A helical minibinder against a maltogenic amylase-like domain

How does a helix get a grip on a surface made largely of beta strands? This site mixed aromatic and aliphatic side chains with charged residues and exposed backbone, so a binder had to cover the oily parts without stranding polar groups that would otherwise bond to water. The target was a maltogenic amylase-like C-terminal domain-containing protein from Thermobifida cellulosilytica, and the binder had 79 residues.

Target sequence: MIGVRREHPAFGVGDYTELDSSNPSVLAFARRHATPEGEDVVVCVNNLSRFPQPVEVRLPAREGDVPVELTGGVAFPAVGEQALYRLTLPGYGFYWFAIRSSEVTP

Starting binder: QNDDDEKEIIKLFKKITRLLFKIMNGDGGDIEELIRELIKPIKKLLKIVEKNPGSDLAIHAIRFLNQLFYFFFFFKKHQ

A model of the two together, with the target as the first chain:
């Protein structure tokens, strides 16, 4: 019965934040939560417009972190300086990224 | 209609998302009040969907709502 300890104290309620977005048609937000292995971050970037939109988003990540796009399981370019991340999304397009912060050794 | 509906949907998406942030983070006071505040923007969104059946706009609106529900209520990272 290792099943799910969905309410494990270290698991807690995740933090939900809106991310800085350079484009008002693009809504970006993140959820982060602590795990026994470190911190899991999921980022959602949504183009709310029917037109293709460029955006620069400040990710809750450190330089060198590699976002993994969840739909295809594809690693995206590593996060650069100041955690600024440039994307172009098709109309009504979106990305879901998983970003695993560095391991925390007990 | 097209441009106005799209502008309204963008505004509604932001409002719904921000209310959900307050609810899930436990900040912003009375949770029952915040949940009630969701009713109106969700109803407005659904009216736009009903007005534009089968349109790309309507499909997008439903898809975004589904994404929000998954993002806030179904987060499987340990399976």
């Amino acid at each position: 019965m290792i099943g799910v300890r969905r309410e494990h104290p270290a698991f807690g309620v995740g933090d939900y934040t809106e991310l800085d977005s350079s484009n008002p048609s693009v809504l970006a937000f993140a959820r982060r939560h602590a795990t026994p292995e470190g911190e899991d971050v999921v980022v959602c970037v949504n183009n709310l417009s029917r037109f293709p939109q460029p955006v620069e988003v400040r990710l809750p990540a450190r330089e060198g972190d590699v976002p993994v796009e969840l739909t295809g399981g594809v690693a995206f370019p590593a996060v650069g300086e100041q955690a600024l991340y440039r994307l172009t999304l098709p109309g009504y397009g979106f990305y879901w990224f998983a970003i695993r912060s560095s391991e925390v050794t007990p | 209609q097209n441009d106005d509906d799209e502008k309204e949907i963008i505004k509604l998406f932001k409002k719904i998302t921000r209310l959900l942030f307050k609810i899930m983070n436990g900040d912003g006071g009375d949770i029952e009040e915040l949940i009630r505040e969701l009713i109106k923007p969700i109803k407005k969104l659904l009216k736009i969907v009903e007005k534009n059946p089968g349109s790309d706009l309507a499909i997008h609106a439903i898809r975004f709502l589904n994404q929000l529900f998954y993002f806030f209520f179904f987060f499987k990272k340990h399976q």

Nothing here was measured: the structures were predicted, and each mutation's effect was inferred from those models.

At the start, the binder's first helix ran from target R50, past L48, L27 and F29, to Y16. Its third helix lay alongside, reaching target Y92, F94, W96 and R31. Every mutation was made in the binder, on the best design so far, and judged against it.

Design 1. K77A left the modelled interaction essentially unchanged. This loop lysine had no steady contact, and alanine only grazed target R31, H33, D40 and V42. Binder Y70 picked up target W96, and the backbone of binder F75 bonded to target R31, but with no net benefit. The starting design stayed.

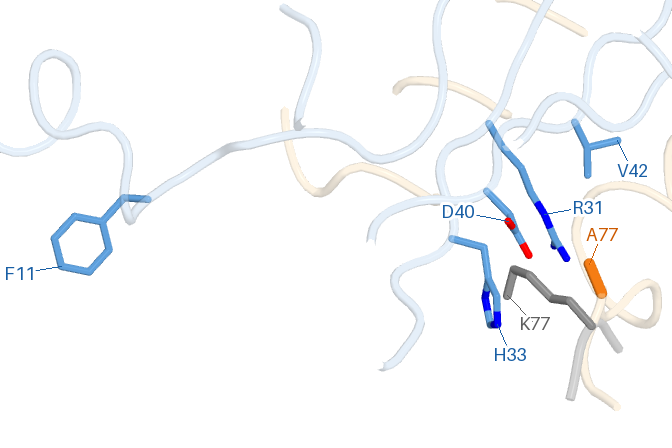
K77A near target R31, H33, D40 and V42, with the old side chain in gray, the new one in orange and target residues in blue. In every panel, a dashed line is a polar contact in that particular model; the text follows the consensus of the predictions, so the two can differ.

Design 2. With N25L, the modelled interaction got weaker. The asparagine, in the first helix, had both rested against target Y16 and hydrogen-bonded to its backbone. Leucine kept the packing but had no polar group to make the bond, which probably explained the loss. It was not kept.

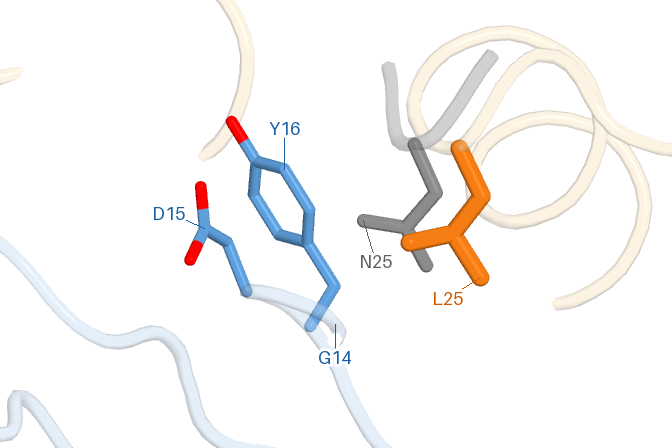
N25L beside target G14, D15 and Y16.

Design 3. F21K/K77Q was disfavored by the calculation. In the first helix, F21 had spread over target Y16, T17, E18 and F29, whereas lysine reached only Y16. Position 77 stayed free of steady contacts, and new ones from binder R63 and Y70 did not compensate. Putting a charge on a largely nonpolar patch was the likelier cause, though the pair could not prove it. Both were dropped.

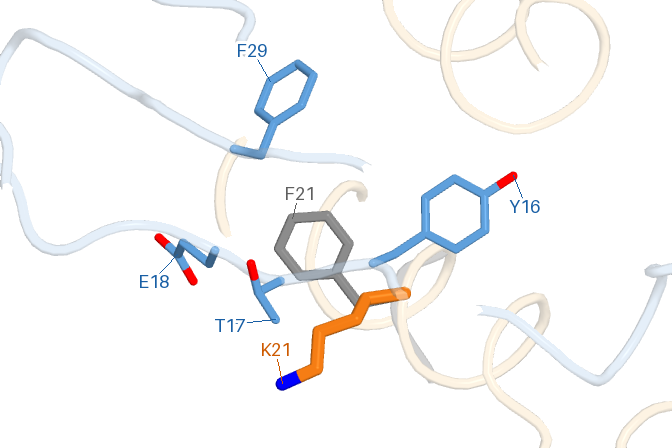
F21K with target Y16, T17, E18 and F29.

Design 4. F21R, on its own, also weakened the modelled interaction and was discarded. Arginine lay against target Y16 and T17 but lost E18 and F29. One might have expected a salt bridge to that glutamate, yet none appeared. The position seemed to need hydrocarbon more than a complementary charge.

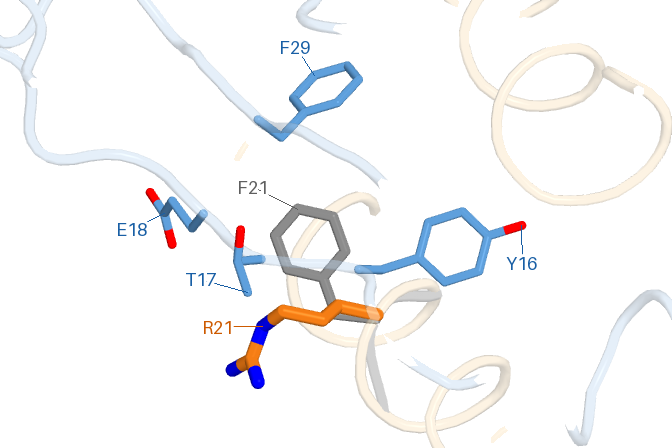
F21R with target Y16, T17, E18 and F29.

Design 5. R18W/F71H made the modelled interaction much weaker. Binder R18 had formed a salt bridge with target E18, while F71, in the third helix, had nestled among target Y16, F29, A30, R31 and W96. Tryptophan removed the charge, and histidine offered a smaller, more polar ring. The model could no longer place the binder reliably, so either or both could have been responsible, and neither was kept.

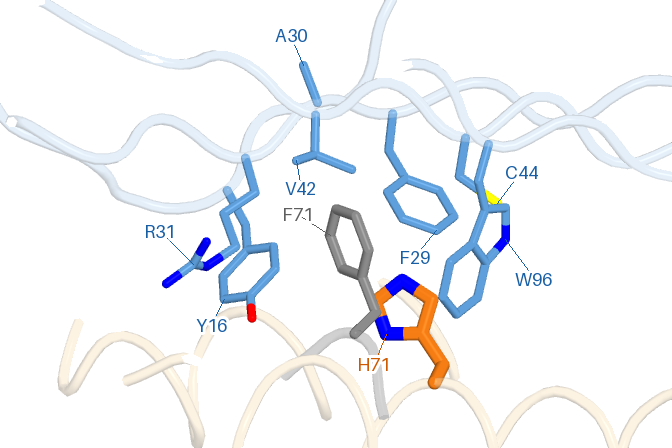
F71H among target Y16, F29, R31 and W96.

Design 6. D3E made no appreciable difference to the calculation. The aspartate, near the start of the first helix, had paired with target R50; the longer glutamate merely brushed it, while binder E6 settled against that arginine. This outlying salt bridge looked dispensable, at least with another acid nearby. D3 remained.

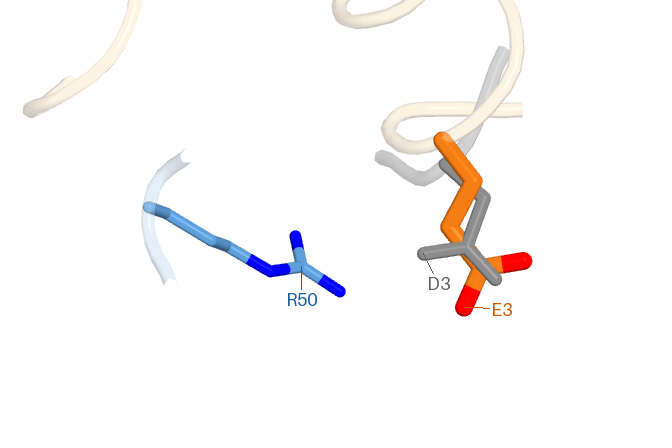
D3E next to target R50.

Design 7. The calculation disfavored N25A. Alanine was too short to keep steady contact with target Y16, so both the packing and the backbone hydrogen bond went. Binder R63 and Y70 gained contacts with target F94 and W96, respectively, without making up the difference. The asparagine stayed.

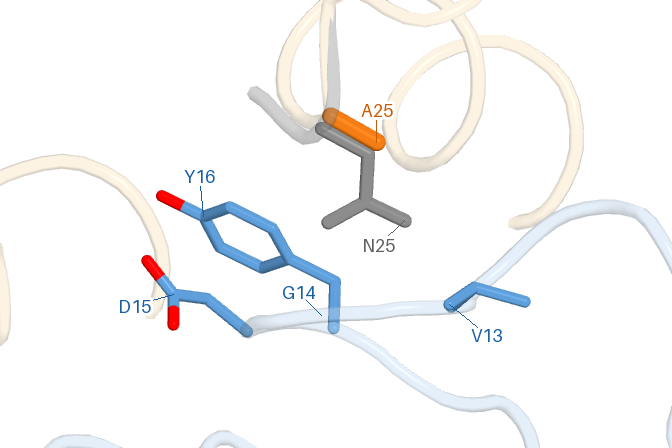
N25A near target G14, D15 and Y16.

Design 8. F21R/F71L was strongly disfavored and set aside. The prediction gave no trustworthy arrangement from which to read new contacts. F21R alone had cost less on the same background, so the extra damage pointed to F71L. Leucine was still hydrophobic, but presumably could not fill the space between target Y16, F29 and W96 as a flat ring had.

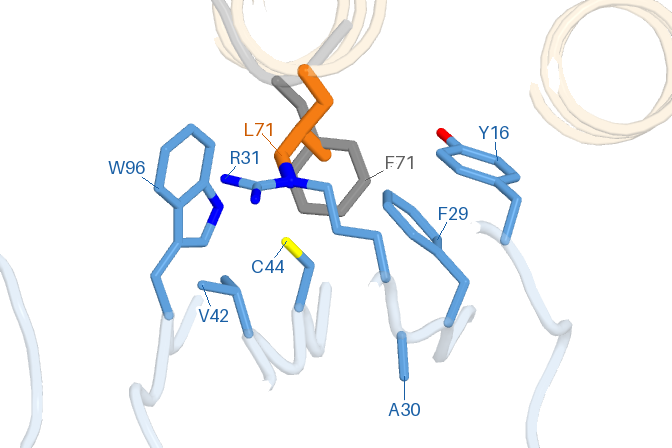
F71L among target Y16, F29, R31 and W96.

Design 9. N25M gave a weaker modelled interaction and was not retained. Methionine, for all its length and flexibility, only skimmed target G14 and Y16. Leucine, alanine and methionine differed in shape but all gave up the hydrogen bond to the target backbone, making that bond the most plausible common explanation.

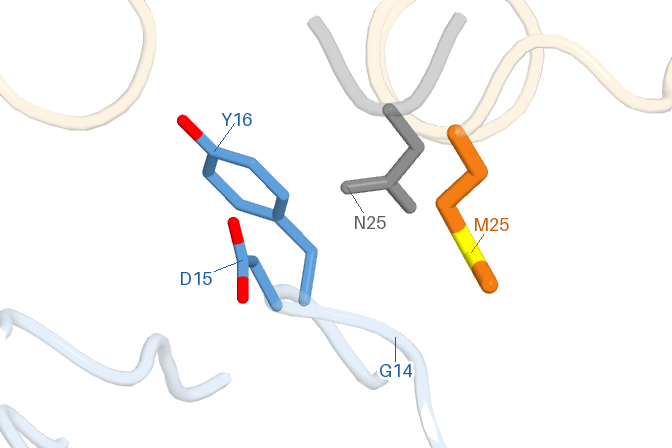
N25M beside target G14, D15 and Y16.

Design 10. With F13L, the modelled interaction got stronger. Both side chains, in the first helix, sat against target L48, so the visible changes were elsewhere: binder E6 packed against target R50, binder R63 bonded to the backbone of target Y92, and binder F64 reached target F29. The smaller leucine may have let the helices settle better. This became the best design so far.

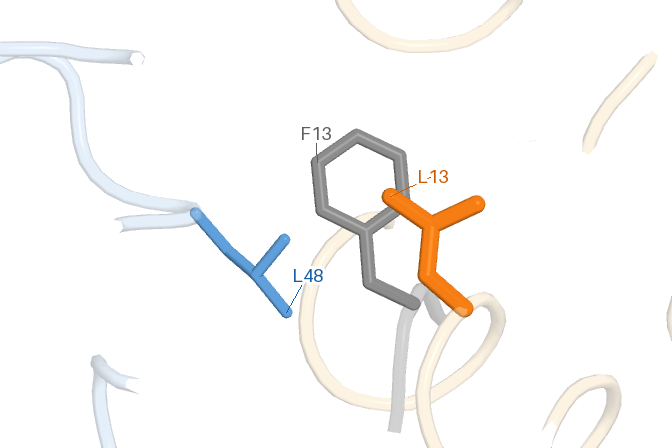
F13L against target L48.

Design 11. F71I/K76M weakened the modelled interaction sharply. Isoleucine held target Y16 and F29 but gave up A30, R31, V42 and W96, and methionine lost the loop lysine's faint touch on target R31. The binder shifted, breaking the salt bridge from E6 to target R50 and the packing of Q67 and F72 on target F94 and Y16. Losing the ring was the likelier culprit, although it was not isolated here. Neither mutation was kept.

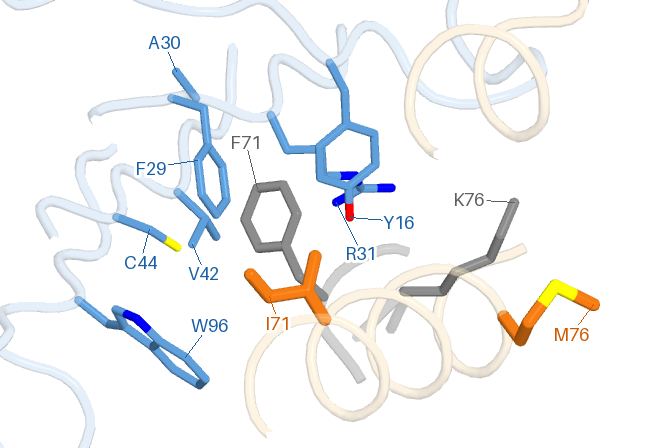
F71I/K76M, with target Y16, F29, R31, V42 and W96.

Design 12. F71Y was disfavored by the calculation. Tyrosine kept most of the ring's contacts, exchanged target A30 for C44, and hydrogen-bonded to the backbone of target R31 and V42. Meanwhile, binder F64 came off target F29. Why did extra bonds not help? Perhaps they failed to repay the cost of taking a hydroxyl out of water and fitting it into a snug space. Phenylalanine stayed.

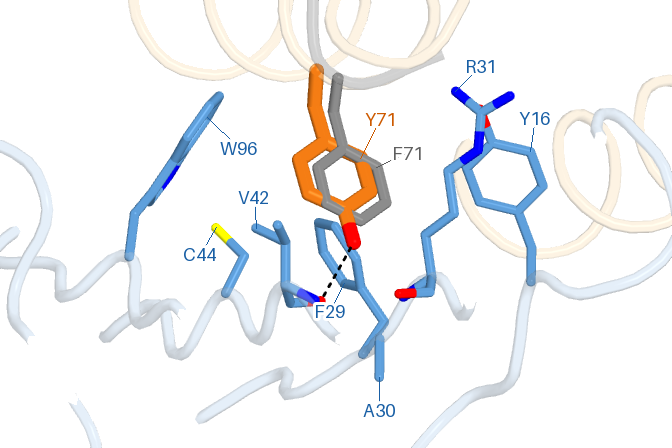
F71Y among target F29, R31, V42, C44 and W96.

Design 13. R63I/K76P was favored by the calculation. In the third helix, isoleucine gave up the arginine's hydrogen bond to the backbone of target Y92 and made no steady contact. Proline only grazed target R31 and V42. These contacts did not explain the gain; proline may have stiffened the loop, but neither mutation could be credited separately. Both joined F13L in the best design so far.

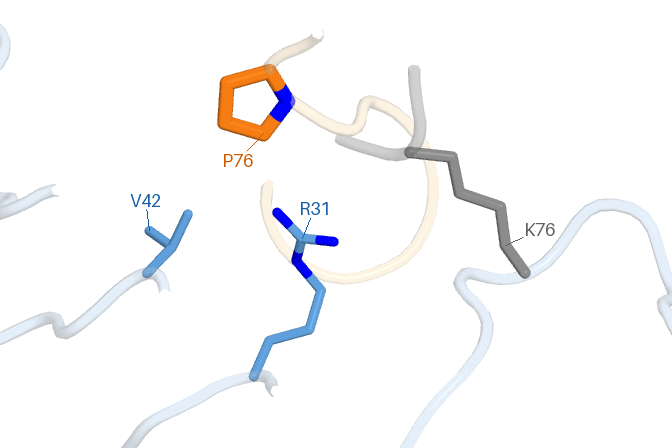
K76P near target R31 and V42, with the old binder laid onto the new pose.

Design 14. After E6K, the modelled interaction was far weaker. The glutamate, in the first helix, had rested against target R50, bonded to its backbone and formed a salt bridge with its side chain. No dependable placement of the binder emerged with lysine, which presumably both removed a hydrogen-bond acceptor and set like charges together. E6 was retained.

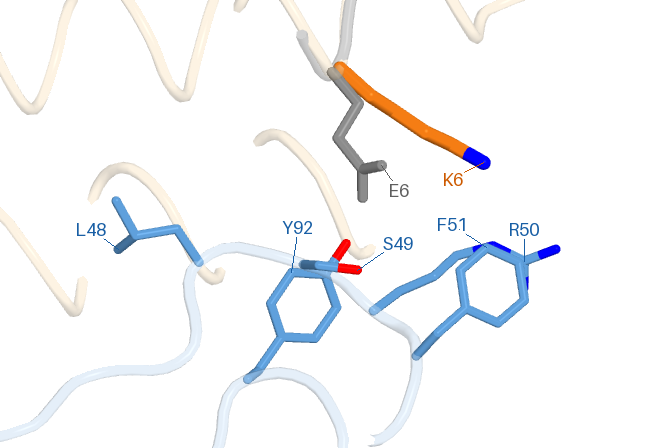
E6K near target L48, S49 and R50.

Design 15. F21I strengthened the modelled interaction. Isoleucine kept target Y16 and T17 and traded F29 for E18. The binder shifted: its F72 now covered target F29 and its F64 met target Y92, while its E6, I10 and H60 lost packing on target R50, S49 and L48, respectively. Since lysine and arginine had been disfavored here, the position apparently needed a nonpolar side chain, though not a ring. F21I was carried forward.

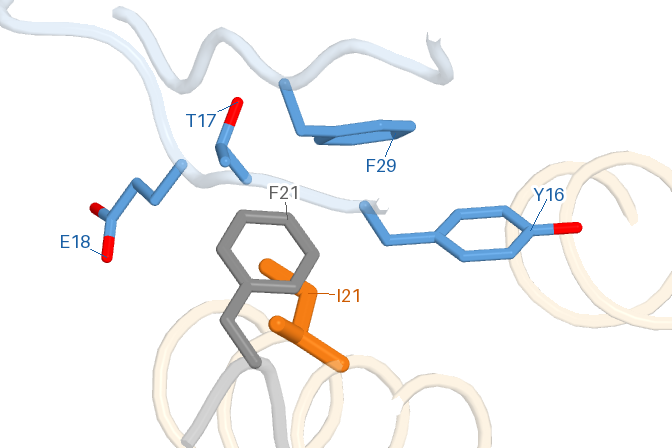
F21I with target Y16, T17, E18 and F29.

Design 16. Q67R/F69Y left the modelled interaction about where it was. In the third helix, arginine kept the glutamine's contact with target F94, added C44 and W96, and hydrogen-bonded to target N46. Neither ring at position 69 engaged the target steadily. Elsewhere, gains and losses may have cancelled: binder F64 moved from target Y92 to F29, and binder F71 bonded to target R31 but left Y16. The pair was not adopted.

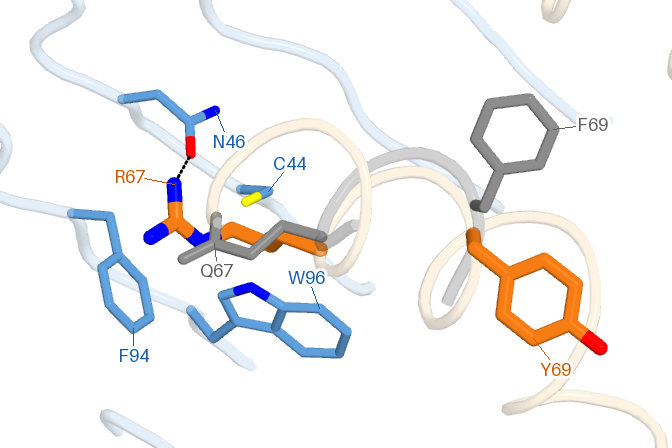
Q67R/F69Y, with target C44, N46, F94 and W96.

Design 17. Q67R alone was likewise neutral in the calculation, so F69Y had probably not been masking a benefit. Arginine again bonded to target N46 and lay against F94 and W96, and binder F64 again lost target Y92. A better-connected side chain did not necessarily make a better interface, and glutamine stayed.

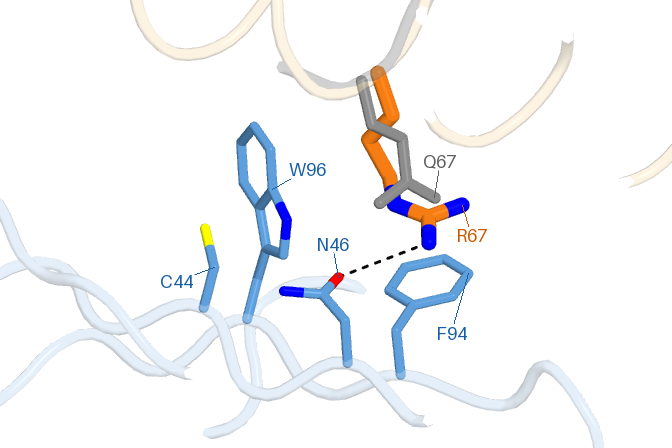
Q67R with target C44, N46, F94 and W96.

Design 18. The calculation strongly disfavored L68F, and it was dropped. Both residues, in the third helix, met target F29, but the ring may have acted as a wedge. Although the binder gained contacts toward target R50, S49 and L27, its F64 lost target Y92, its F71 lost target Y16, and its F75 lost packing on target R31.

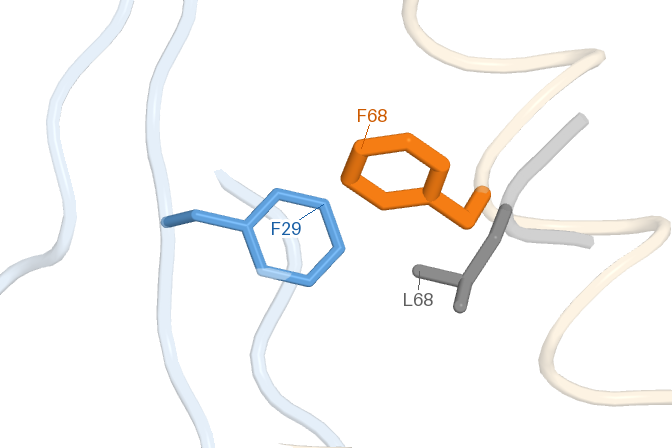
L68F against target F29.

The best design overall was design 15, carrying F13L/F21I/R63I/K76P. Its modelled interaction was much stronger than the starting design's, and its interface was predicted with confidence.

Final binder: QNDDDEKEIIKLLKKITRLLIKIMNGDGGDIEELIRELIKPIKKLLKIVEKNPGSDLAIHAIIFLNQLFYFFFFFPKHQ

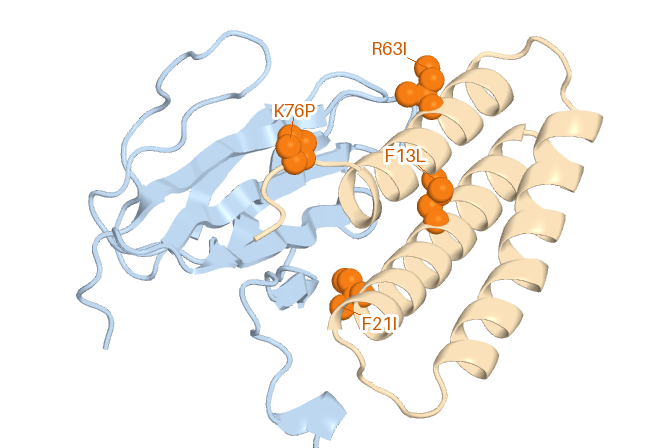
The final complex, with the target in pale blue, the binder in pale orange and side chains that differ from the start as orange spheres.

So what did this target want? The predictions favored a closely fitted nonpolar center, with phenylalanine at binder position 71 among target Y16, F29, R31, V42 and W96. Around it they favored aliphatic side chains over rings: leucine at 13 against target L48, isoleucine at 21 against target Y16, and leucine at 68 against target F29. Binder I10, M24, F64, F72 and F75 extended that surface, though their roles were not tested.

At the edges, the predictions favored polar groups that could bond to the target's backbone: asparagine at binder position 25 for target Y16, and glutamate at 6 for target R50. Binder R18 kept its salt bridge to target E18 but was never changed alone. I63 and P76 were favored as a pair, while binder positions 3, 67, 69 and 77 had shown some tolerance.

The things to avoid, by these predictions, were a positive charge at binder position 6 or 21, a nonpolar replacement at 25, added bulk at 68, and any of the tested substitutes for phenylalanine at 71, even one that brought new hydrogen bonds.